# Nanobody substitutions against a Burkholderiaceae thioredoxin family protein

Target, a thioredoxin family protein: MKHLKPQARENTVLKMLLKGFFLLTFLGASASAFAGTQPYNKAQFDGALAHGKPVVIWFHASWCPTCRAQQPAVDRLATSSEMKDVTVFVADFDKETALEKALRVAQQSTFVVFRGGREVARSTGETDEQAIRATWGKAL

Starting binder, a nanobody (VHH): QVQLVESGGGLVQAEGSLRLSCLVSGDISSIYAMGWYRQAPGKQREFVARIDDDGDTDYADSVRGRFTISKDNSKKTLYLQMGSLQPEDTAVYYCRLGSHRSYWGQGTQVTVSS

Backbone model:
């Protein structure tokens, strides 16, 4: 009566917790849907267009006051339920020179909008959220 | 290692002409385009003209027909011929080179007096 062996109970609970934790971790490690904006990546952009996904490209420069004025609207729209299916790329205007040539983008603060693999709208220098929403909405 | 040096700016009367030059130095690979931008007091930097590696050109509507962009690859020089200048053309003019990244010059002042 003096030699209780609690080890079996601890091991059973630990194994069940490890299986639950491993399963939860495995499911949690699955690919996550991106929300908001992401850095422009050519392979991801090409893939999004090939699958007919709605895409917006924002040509942004850190030295651009208009781009700073656009930021609040971009942040709200990119995380809105209205735009949840739109992939928003941020293209660094100073780095993405090949993309700028391909799309004939000459100026920072430009949005280029794609639907079904085709450009359907663009704007440059627009800071009004309602106008930006109307432009991005063409992707849907 | 890439440097762009603008020259040819100055004071000119309305309806006058200037020619800007941009000398490119350093090792330059994969040039996609070269261009001119300008920044007037109280405004943001704006596009003026572009010439791509194929020689195709594009202009802002405000300067189309008055300005001509050109390049001389043997001299590594970009030009902007500016005619029929107006006070609204007063700005600092910047040369831009689009390669694996953008390079900018320091700018040259153009002032058009009435």
């Amino acid at each position: 009566m003096k030699h209780l062996k609690p080890q079996a109970r601890e091991n059973t609970v630990l194994k069940m917790l490890l299986k639950g934790f491993f399963l939860l971790t495995f499911l949690g490690a699955s690919a996550s849907a991106f929300a908001g904006t992401q850095p422009y990546n050519k392979a991801q952009f090409d893939g999004a267009l090939a699958h007919g996904k709605p895409v917006v490209i924002w040509f942004h420069a850190s030295w651009c006051p208009t781009c700073r004025a656009q930021q609040p609207a971009v942040d709200r729209l990119a995380t809105s339920s209205e735009m949840k299916d739109v992939t928003v790329f941020v293209a660094d205007f100073d780095k993405e020179t090949a993309l700028e040539k391909a799309l004939r983008v000459a100026q920072q603060s430009t949005f280029v909008v794609f639907r079904g693999g085709r450009e359907v709208a663009r704007s440059t220098g627009e800071t009004d959220e309602q106008a930006i929403r109307a432009t991005w909405g063409k992707a849907l | 290692q890439v440097q762009l040096v603008e020259s040819g700016g100055g004071l000119v009367q309305a309806e006058g002409s200037l020619r800007l030059s941009c000398l490119v130095s350093g090792d330059i690979s994969s040039i996609y385009a070269m261009g001119w931008y300008r920044q007037a007091p109280g405004k943001q930097r704006e596009f003026v003209a572009r010439i791509d590696d194929d020689g195709d050109t594009d202009y802002a509507d405000s300067v189309r027909g008055r300005f001509t962009i050109s390049k001389d690859n043997s001299k590594k020089t970009l030009y902007l011929q500016m005619g029929s200048l107006q006070p609204e053309d007063t700005a600092v003019y910047y040369c831009r080179l689009g390669s694996h990244r953008s390079y900018w010059g320091q700018g040259t002042q153009v002032t058009v007096s009435s």

The site centred on target residues Phe93 to Ser109, where Thr97, Ala98, Glu100 and Lys101 lay in a helix between loops, and extended to a patch around Trp63. The nanobody met it with framework residues and all three CDR loops. Numbering is sequential along each chain, not by an antibody scheme. All structures and binding outcomes here were computed, and none was measured.

## CDR3 and CDR2 along the helix and its flanking loops

Round 1 made the binder substitution p.Ser99Asp in CDR3, which on its own was predicted to disfavor binding strongly. The backbone of Ser99 had hydrogen-bonded to target Thr97, but the variant could not be placed reliably. Aspartate has the same backbone, so the cost may have come from its charge or size.

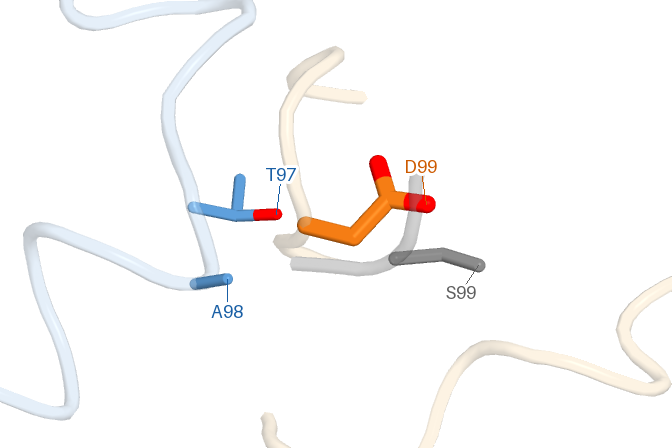
Binder p.Ser99Asp laid onto the earlier pose near target Thr97 and Ala98, with the old side chain gray, the new one orange and target residues blue. In every panel, a dashed line is a polar contact in that particular model; the description keeps to bonds found in a majority of the models.

When round 2 introduced p.Asp58Gly into CDR2, predicted binding became far weaker than the current lead's. Asp58 had only grazed target Arg104, too little contact to explain the lack of a dependable pose. Glycine may have loosened the loop or removed a longer-range attraction to the arginine.

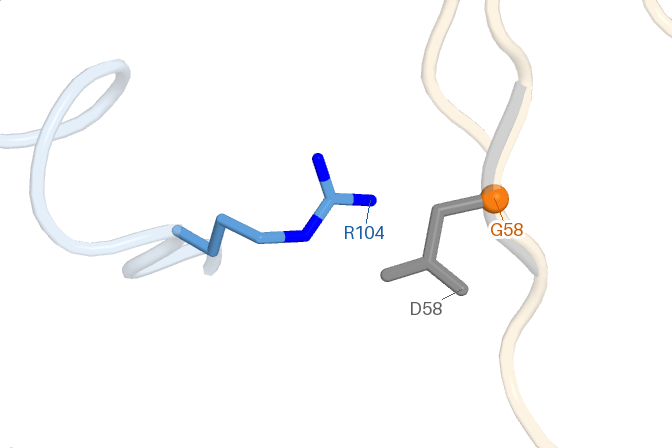
Binder p.Asp58Gly laid onto the earlier pose beside target Arg104.

Round 3 combined p.Asp52Lys, p.Asp58Gly, p.His100Phe and p.Arg101Pro, and the modelled outcome was a much less stable complex. The old contacts were all faint: binder Asp52 with target Lys101, Asp58 with target Arg104, and His100 and Arg101 around target Lys95 and Thr97. No clear binding mode emerged. The Asp58 substitution had already been costly alone, and a lysine near target Lys101 could have added repulsion.

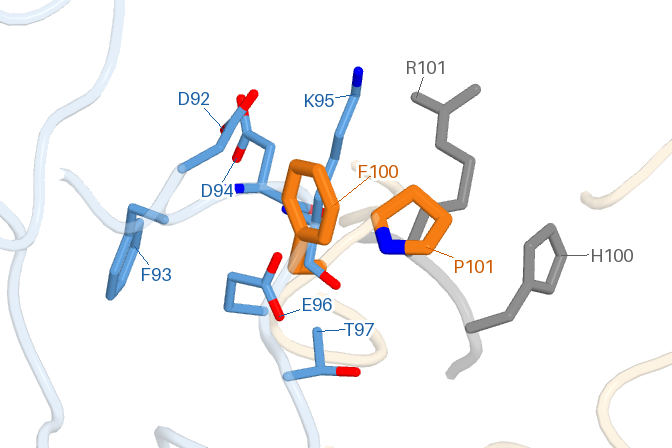
Binder p.His100Phe and p.Arg101Pro laid onto the earlier pose along target Asp92 to Thr97.

Carrying p.Arg50Pro, p.Asp58Asn, p.Arg96Gln and p.His100Thr, the round 4 variant was expected to bind far more weakly than the current lead. Binder Arg96 had rested against target Phe93, hydrogen-bonded to its backbone and formed a salt bridge with target Glu100. Binder Arg50 had sat near target Arg104, and the other two made marginal contacts. Losing Arg96 was a plausible cause, but the pose was uncertain and the effects could not be separated.

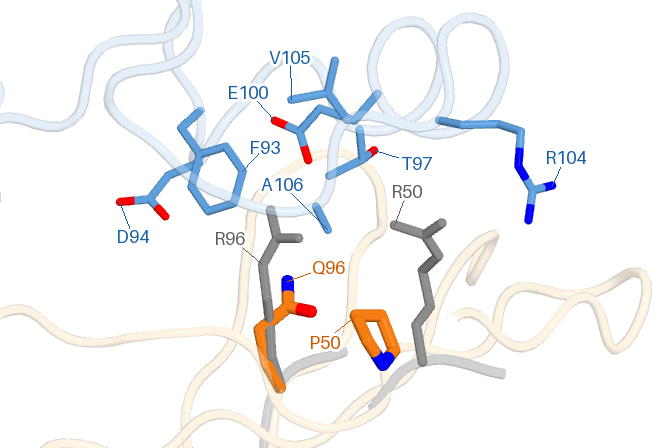
Binder p.Arg96Gln and p.Arg50Pro laid onto the earlier pose near target Phe93, Glu100 and Arg104.

Incorporating p.Arg96Asn alone in round 5 sharply reduced predicted affinity. The variant had no trustworthy pose. Short, neutral asparagine could not keep the salt bridge to target Glu100 and probably fell short of Phe93.

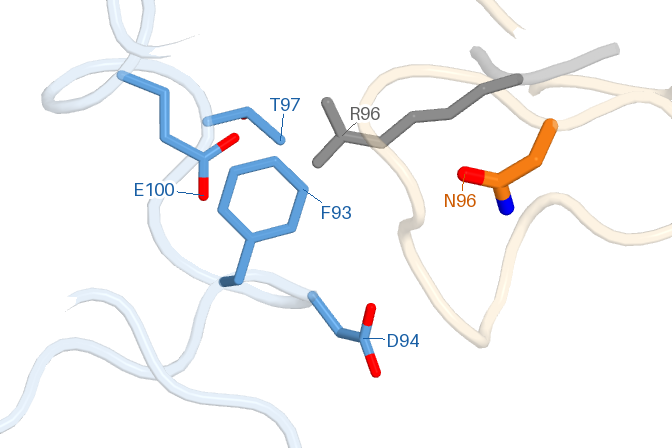
Binder p.Arg96Asn with target Phe93, Asp94, Thr97 and Glu100.

The substitution in round 6 was p.Arg50His, and the computed verdict was strongly destabilizing. Binder Arg50 had placed a positive charge close to that of target Arg104, yet a mostly neutral histidine left the binding mode unresolved. The starting contacts did not explain this.

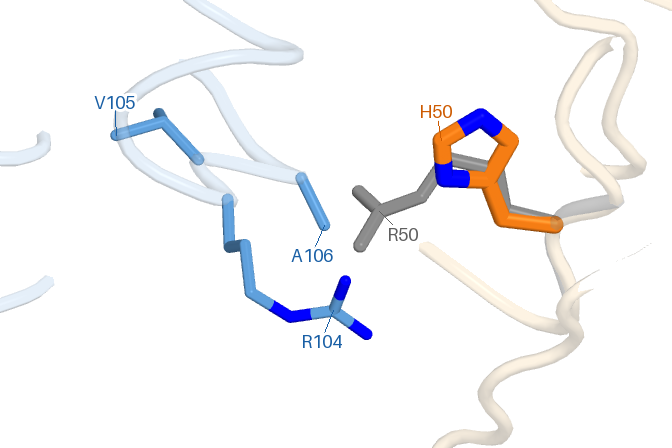
Binder p.Arg50His laid onto the earlier pose near target Arg104, Val105 and Ala106.

Taken alone, p.Arg96Leu in round 7 appeared to disfavor binding heavily in the prediction. No credible complex was obtained. Leucine could in principle lie against target Phe93 but offers neither a side-chain hydrogen bond nor a charge, suggesting that hydrophobic contact was not enough here.

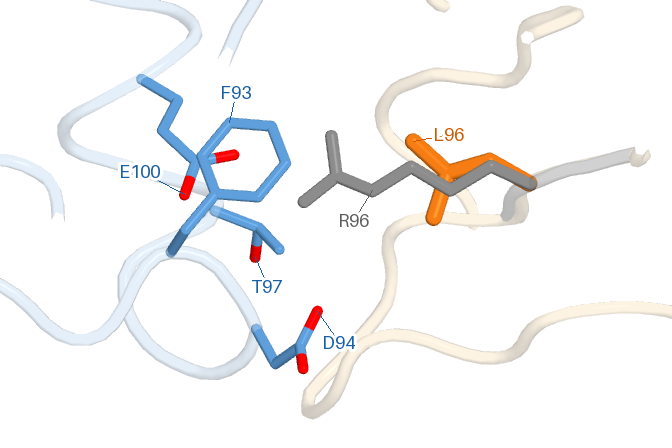
Binder p.Arg96Leu laid onto the earlier pose near target Phe93 and Glu100.

With p.Ser99Lys introduced in round 8, binding was predicted to weaken, though less severely than with aspartate. The pose was too uncertain to show whether the backbone bond to target Thr97 survived. Since both charges did poorly, the position may have needed a small, neutral residue.

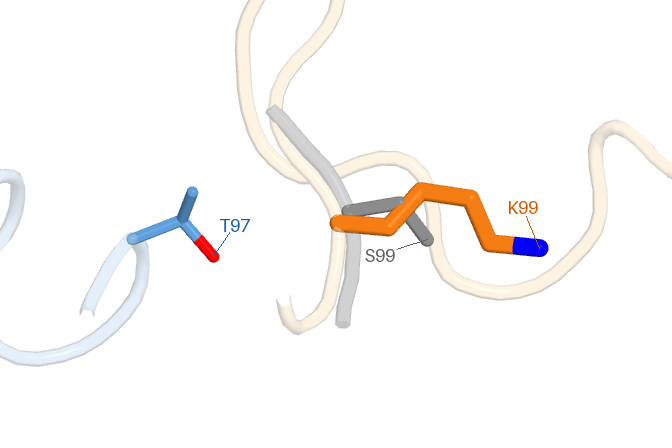
Binder p.Ser99Lys laid onto the earlier pose beside target Thr97.

Round 9 brought together p.Asp53Pro, p.Asp54Tyr, p.Arg96Trp and p.Ser99Ile, which greatly destabilized the modelled complex. The set removed binder Asp53's salt bridge to target Lys101, the neighbouring acid that brushed that lysine, and the arginine linking target Phe93 and Glu100. It also added bulk near target Thr97. No convincing pose resulted, and no single substitution could be blamed. The starting design remained the current lead.

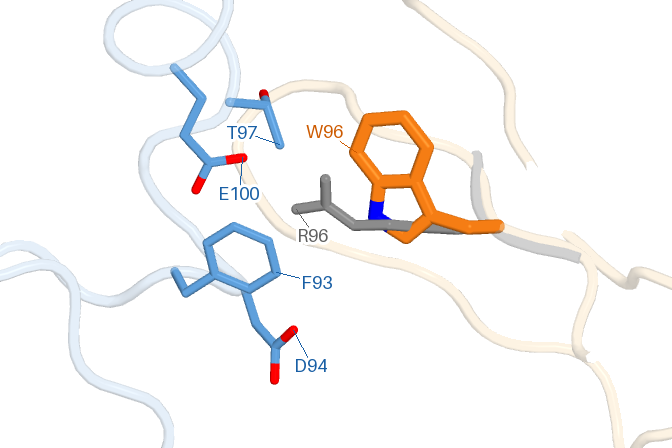
Binder p.Arg96Trp laid onto the earlier pose near target Phe93 and Glu100.

## The three CDRs around target Thr97 and Lys101

Carrying p.Tyr32Ile in CDR1, the round 10 variant was predicted to be a far stronger binder. Tyr32 had lain against target Thr97 and Ala98. Isoleucine kept both contacts and added target Lys101, which also gained a salt bridge with binder Asp54. The compact, branched side chain may have fitted the helix surface better than the aromatic ring. This variant became the current lead.

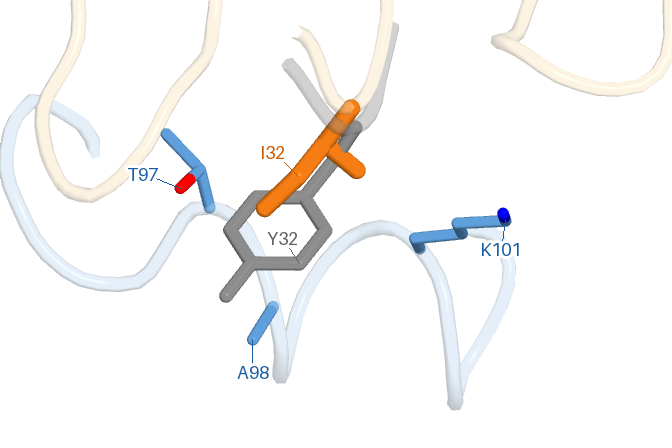
Binder p.Tyr32Ile with target Thr97, Ala98 and Lys101.

Incorporating p.Asp52Asn, p.Asp54Gly, p.Arg96Lys and p.Ser102Pro in round 11 cut computed affinity steeply. Binder Asp52 and Asp54 had both engaged target Lys101, Arg96 had held target Phe93 and Glu100, and Ser102 had bonded backbone to backbone with target Asp94. The variant found no reliable placement. The lost negative charges, lysine's shorter reach and proline's missing backbone NH could each have contributed.

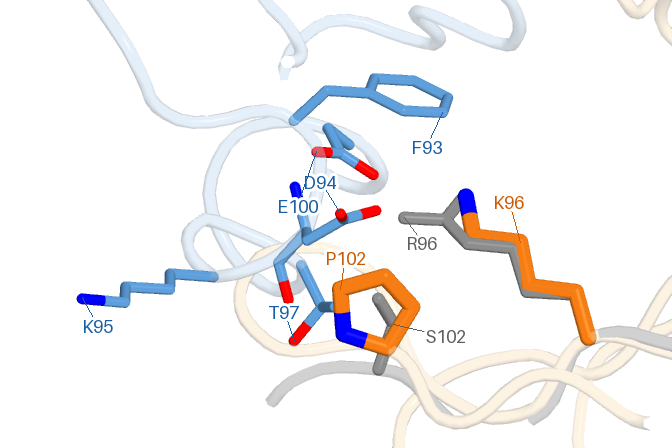
Binder p.Arg96Lys and p.Ser102Pro laid onto the earlier pose near target Phe93, Asp94 and Glu100.

For p.Gly98Met in round 12, the predicted verdict was stabilizing. In CDR3, Gly98 had scarcely reached target Thr97, whereas methionine settled against it, probably covering nonpolar surface that glycine left open. Binder Asp54 lost its salt bridge to target Lys101, so that pairing seemed dispensable. The substitution joined Ile32 in the current lead.

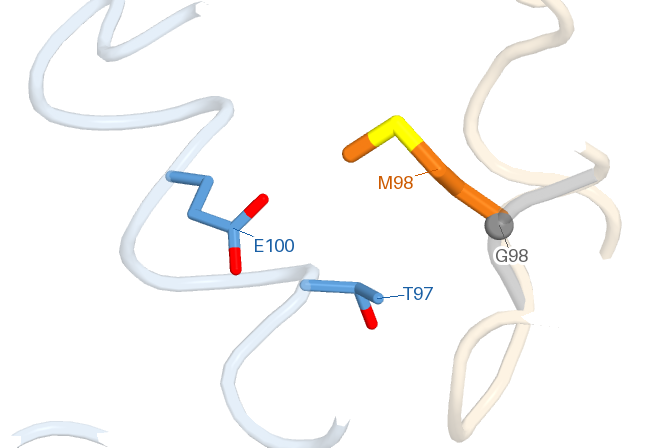
Binder p.Gly98Met with target Thr97 and Glu100.

## The target's Asp94 and Arg104 loops

Taken together, p.Asp52Trp, p.Asp58Glu, p.His100Asp and p.Arg101Thr in round 13 appeared to favor binding in the model. Binder Trp52 lay against target Lys101, which the aspartate had only skimmed. The longer Glu58 formed a salt bridge to target Arg104, where Asp58 had lacked a lasting contact. Binder Thr101 replaced the arginine's glancing contacts with a hydrogen bond to the backbone of target Asp94, while Asp100 stayed as peripheral as the histidine.

Binder Arg50 also gained a hydrogen bond to the backbone of target Val105 and contact with Ala106. No substitution could be credited individually, and all four passed into the current lead.

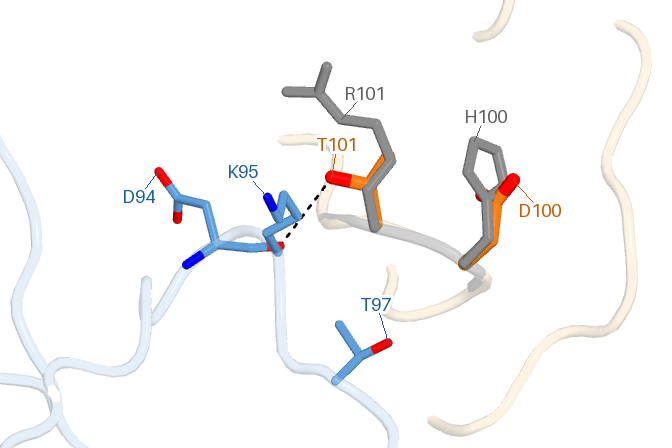
Binder p.Arg101Thr and p.His100Asp with target Asp94, Lys95 and Thr97.

When round 14 introduced p.Asp53Gly, p.Asp56Glu, p.Arg96Lys and p.Thr101Asp, predicted binding weakened greatly. Binder Gly53 lost the salt bridge to target Lys101, while Glu56 preserved the one to target Arg104. Binder Lys96 kept arginine's charge but hardly reached target Phe93 or Glu100. Binder Asp101 traded the bond to target Asp94 for a salt bridge with Lys95.

Nearby, binder Ser102 lost a hydrogen bond to target Asp94's backbone, and binder Asp100's backbone gained one to target Thr97. The losses apparently outweighed the new contacts, though their shares were unknown.

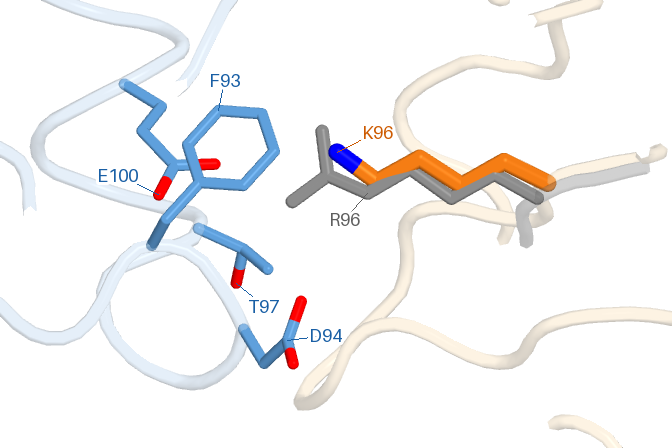
Binder p.Arg96Lys with target Phe93, Asp94, Thr97 and Glu100.

The computed outcome of p.Arg96Ala in round 15 was a far less stable complex. A methyl group could not span target Phe93 and Glu100, and no well-defined pose remained. The contacts gained elsewhere did not seem to make the arginine expendable.

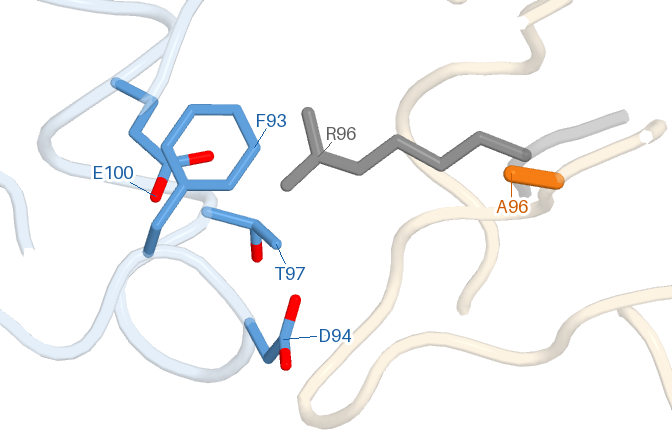
Binder p.Arg96Ala with target Phe93, Asp94, Thr97 and Glu100.

Carrying p.Ser102Arg, the round 16 variant was expected to be a much weaker binder than the current lead. Ser102 had nestled against target Asp94, bonding to its backbone through both main chain and side chain. The variant's placement was uncertain, but arginine lacks the hydroxyl and was probably too large for so close an approach.

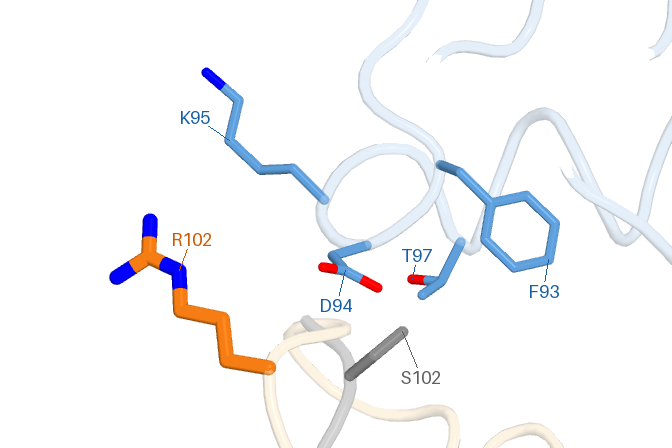
Binder p.Ser102Arg laid onto the earlier pose near target Phe93, Asp94, Lys95 and Thr97.

## The whole interface

The best design was the round 13 variant: QVQLVESGGGLVQAEGSLRLSCLVSGDISSIIAMGWYRQAPGKQREFVARIWDDGDTEYADSVRGRFTISKDNSKKTLYLQMGSLQPEDTAVYYCRLMSDTSYWGQGTQVTVSS

It carried p.Tyr32Ile, p.Asp52Trp, p.Asp58Glu, p.Gly98Met, p.His100Asp and p.Arg101Thr. Its interface was modelled with confidence, and its predicted binding was far better than the starting design's.

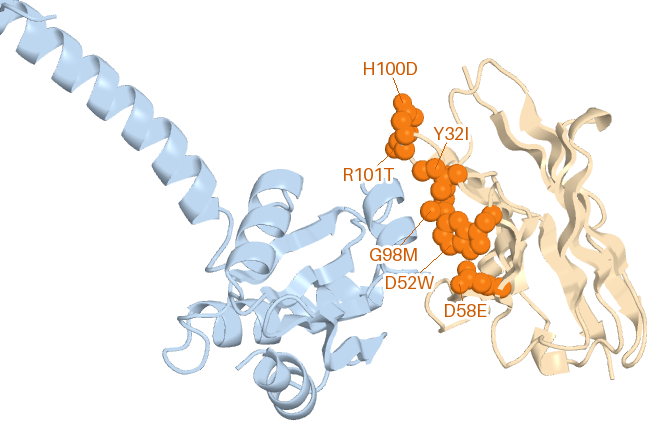
The final complex, with the target pale blue, the binder pale orange and side chains that differ from the start as orange spheres.

The predictions favored arginine at binder position 96, linking target Phe93 and Glu100, and small serines at 99 and 102 beside target Thr97 and Asp94. Against the target helix they favored nonpolar side chains, isoleucine at 32 and methionine at 98, each supported by a single substitution.

The favored model also met target Lys101 with binder Trp52 and Asp53, target Arg104 with acids at 56 and 58, and target Asp94's backbone with binder Thr101, although these were mostly tested in groups. Its framework contacts were never varied: binder Tyr37 and Phe47 lay on target Ala106, Arg45 and Trp104 on target Trp63, and Gln44 bonded to target Gln108 and Ser109.

In the binder, the predictions argued against replacing Arg96, placing a charge at 99, or using arginine at 102, glycine at 58 or histidine at 50.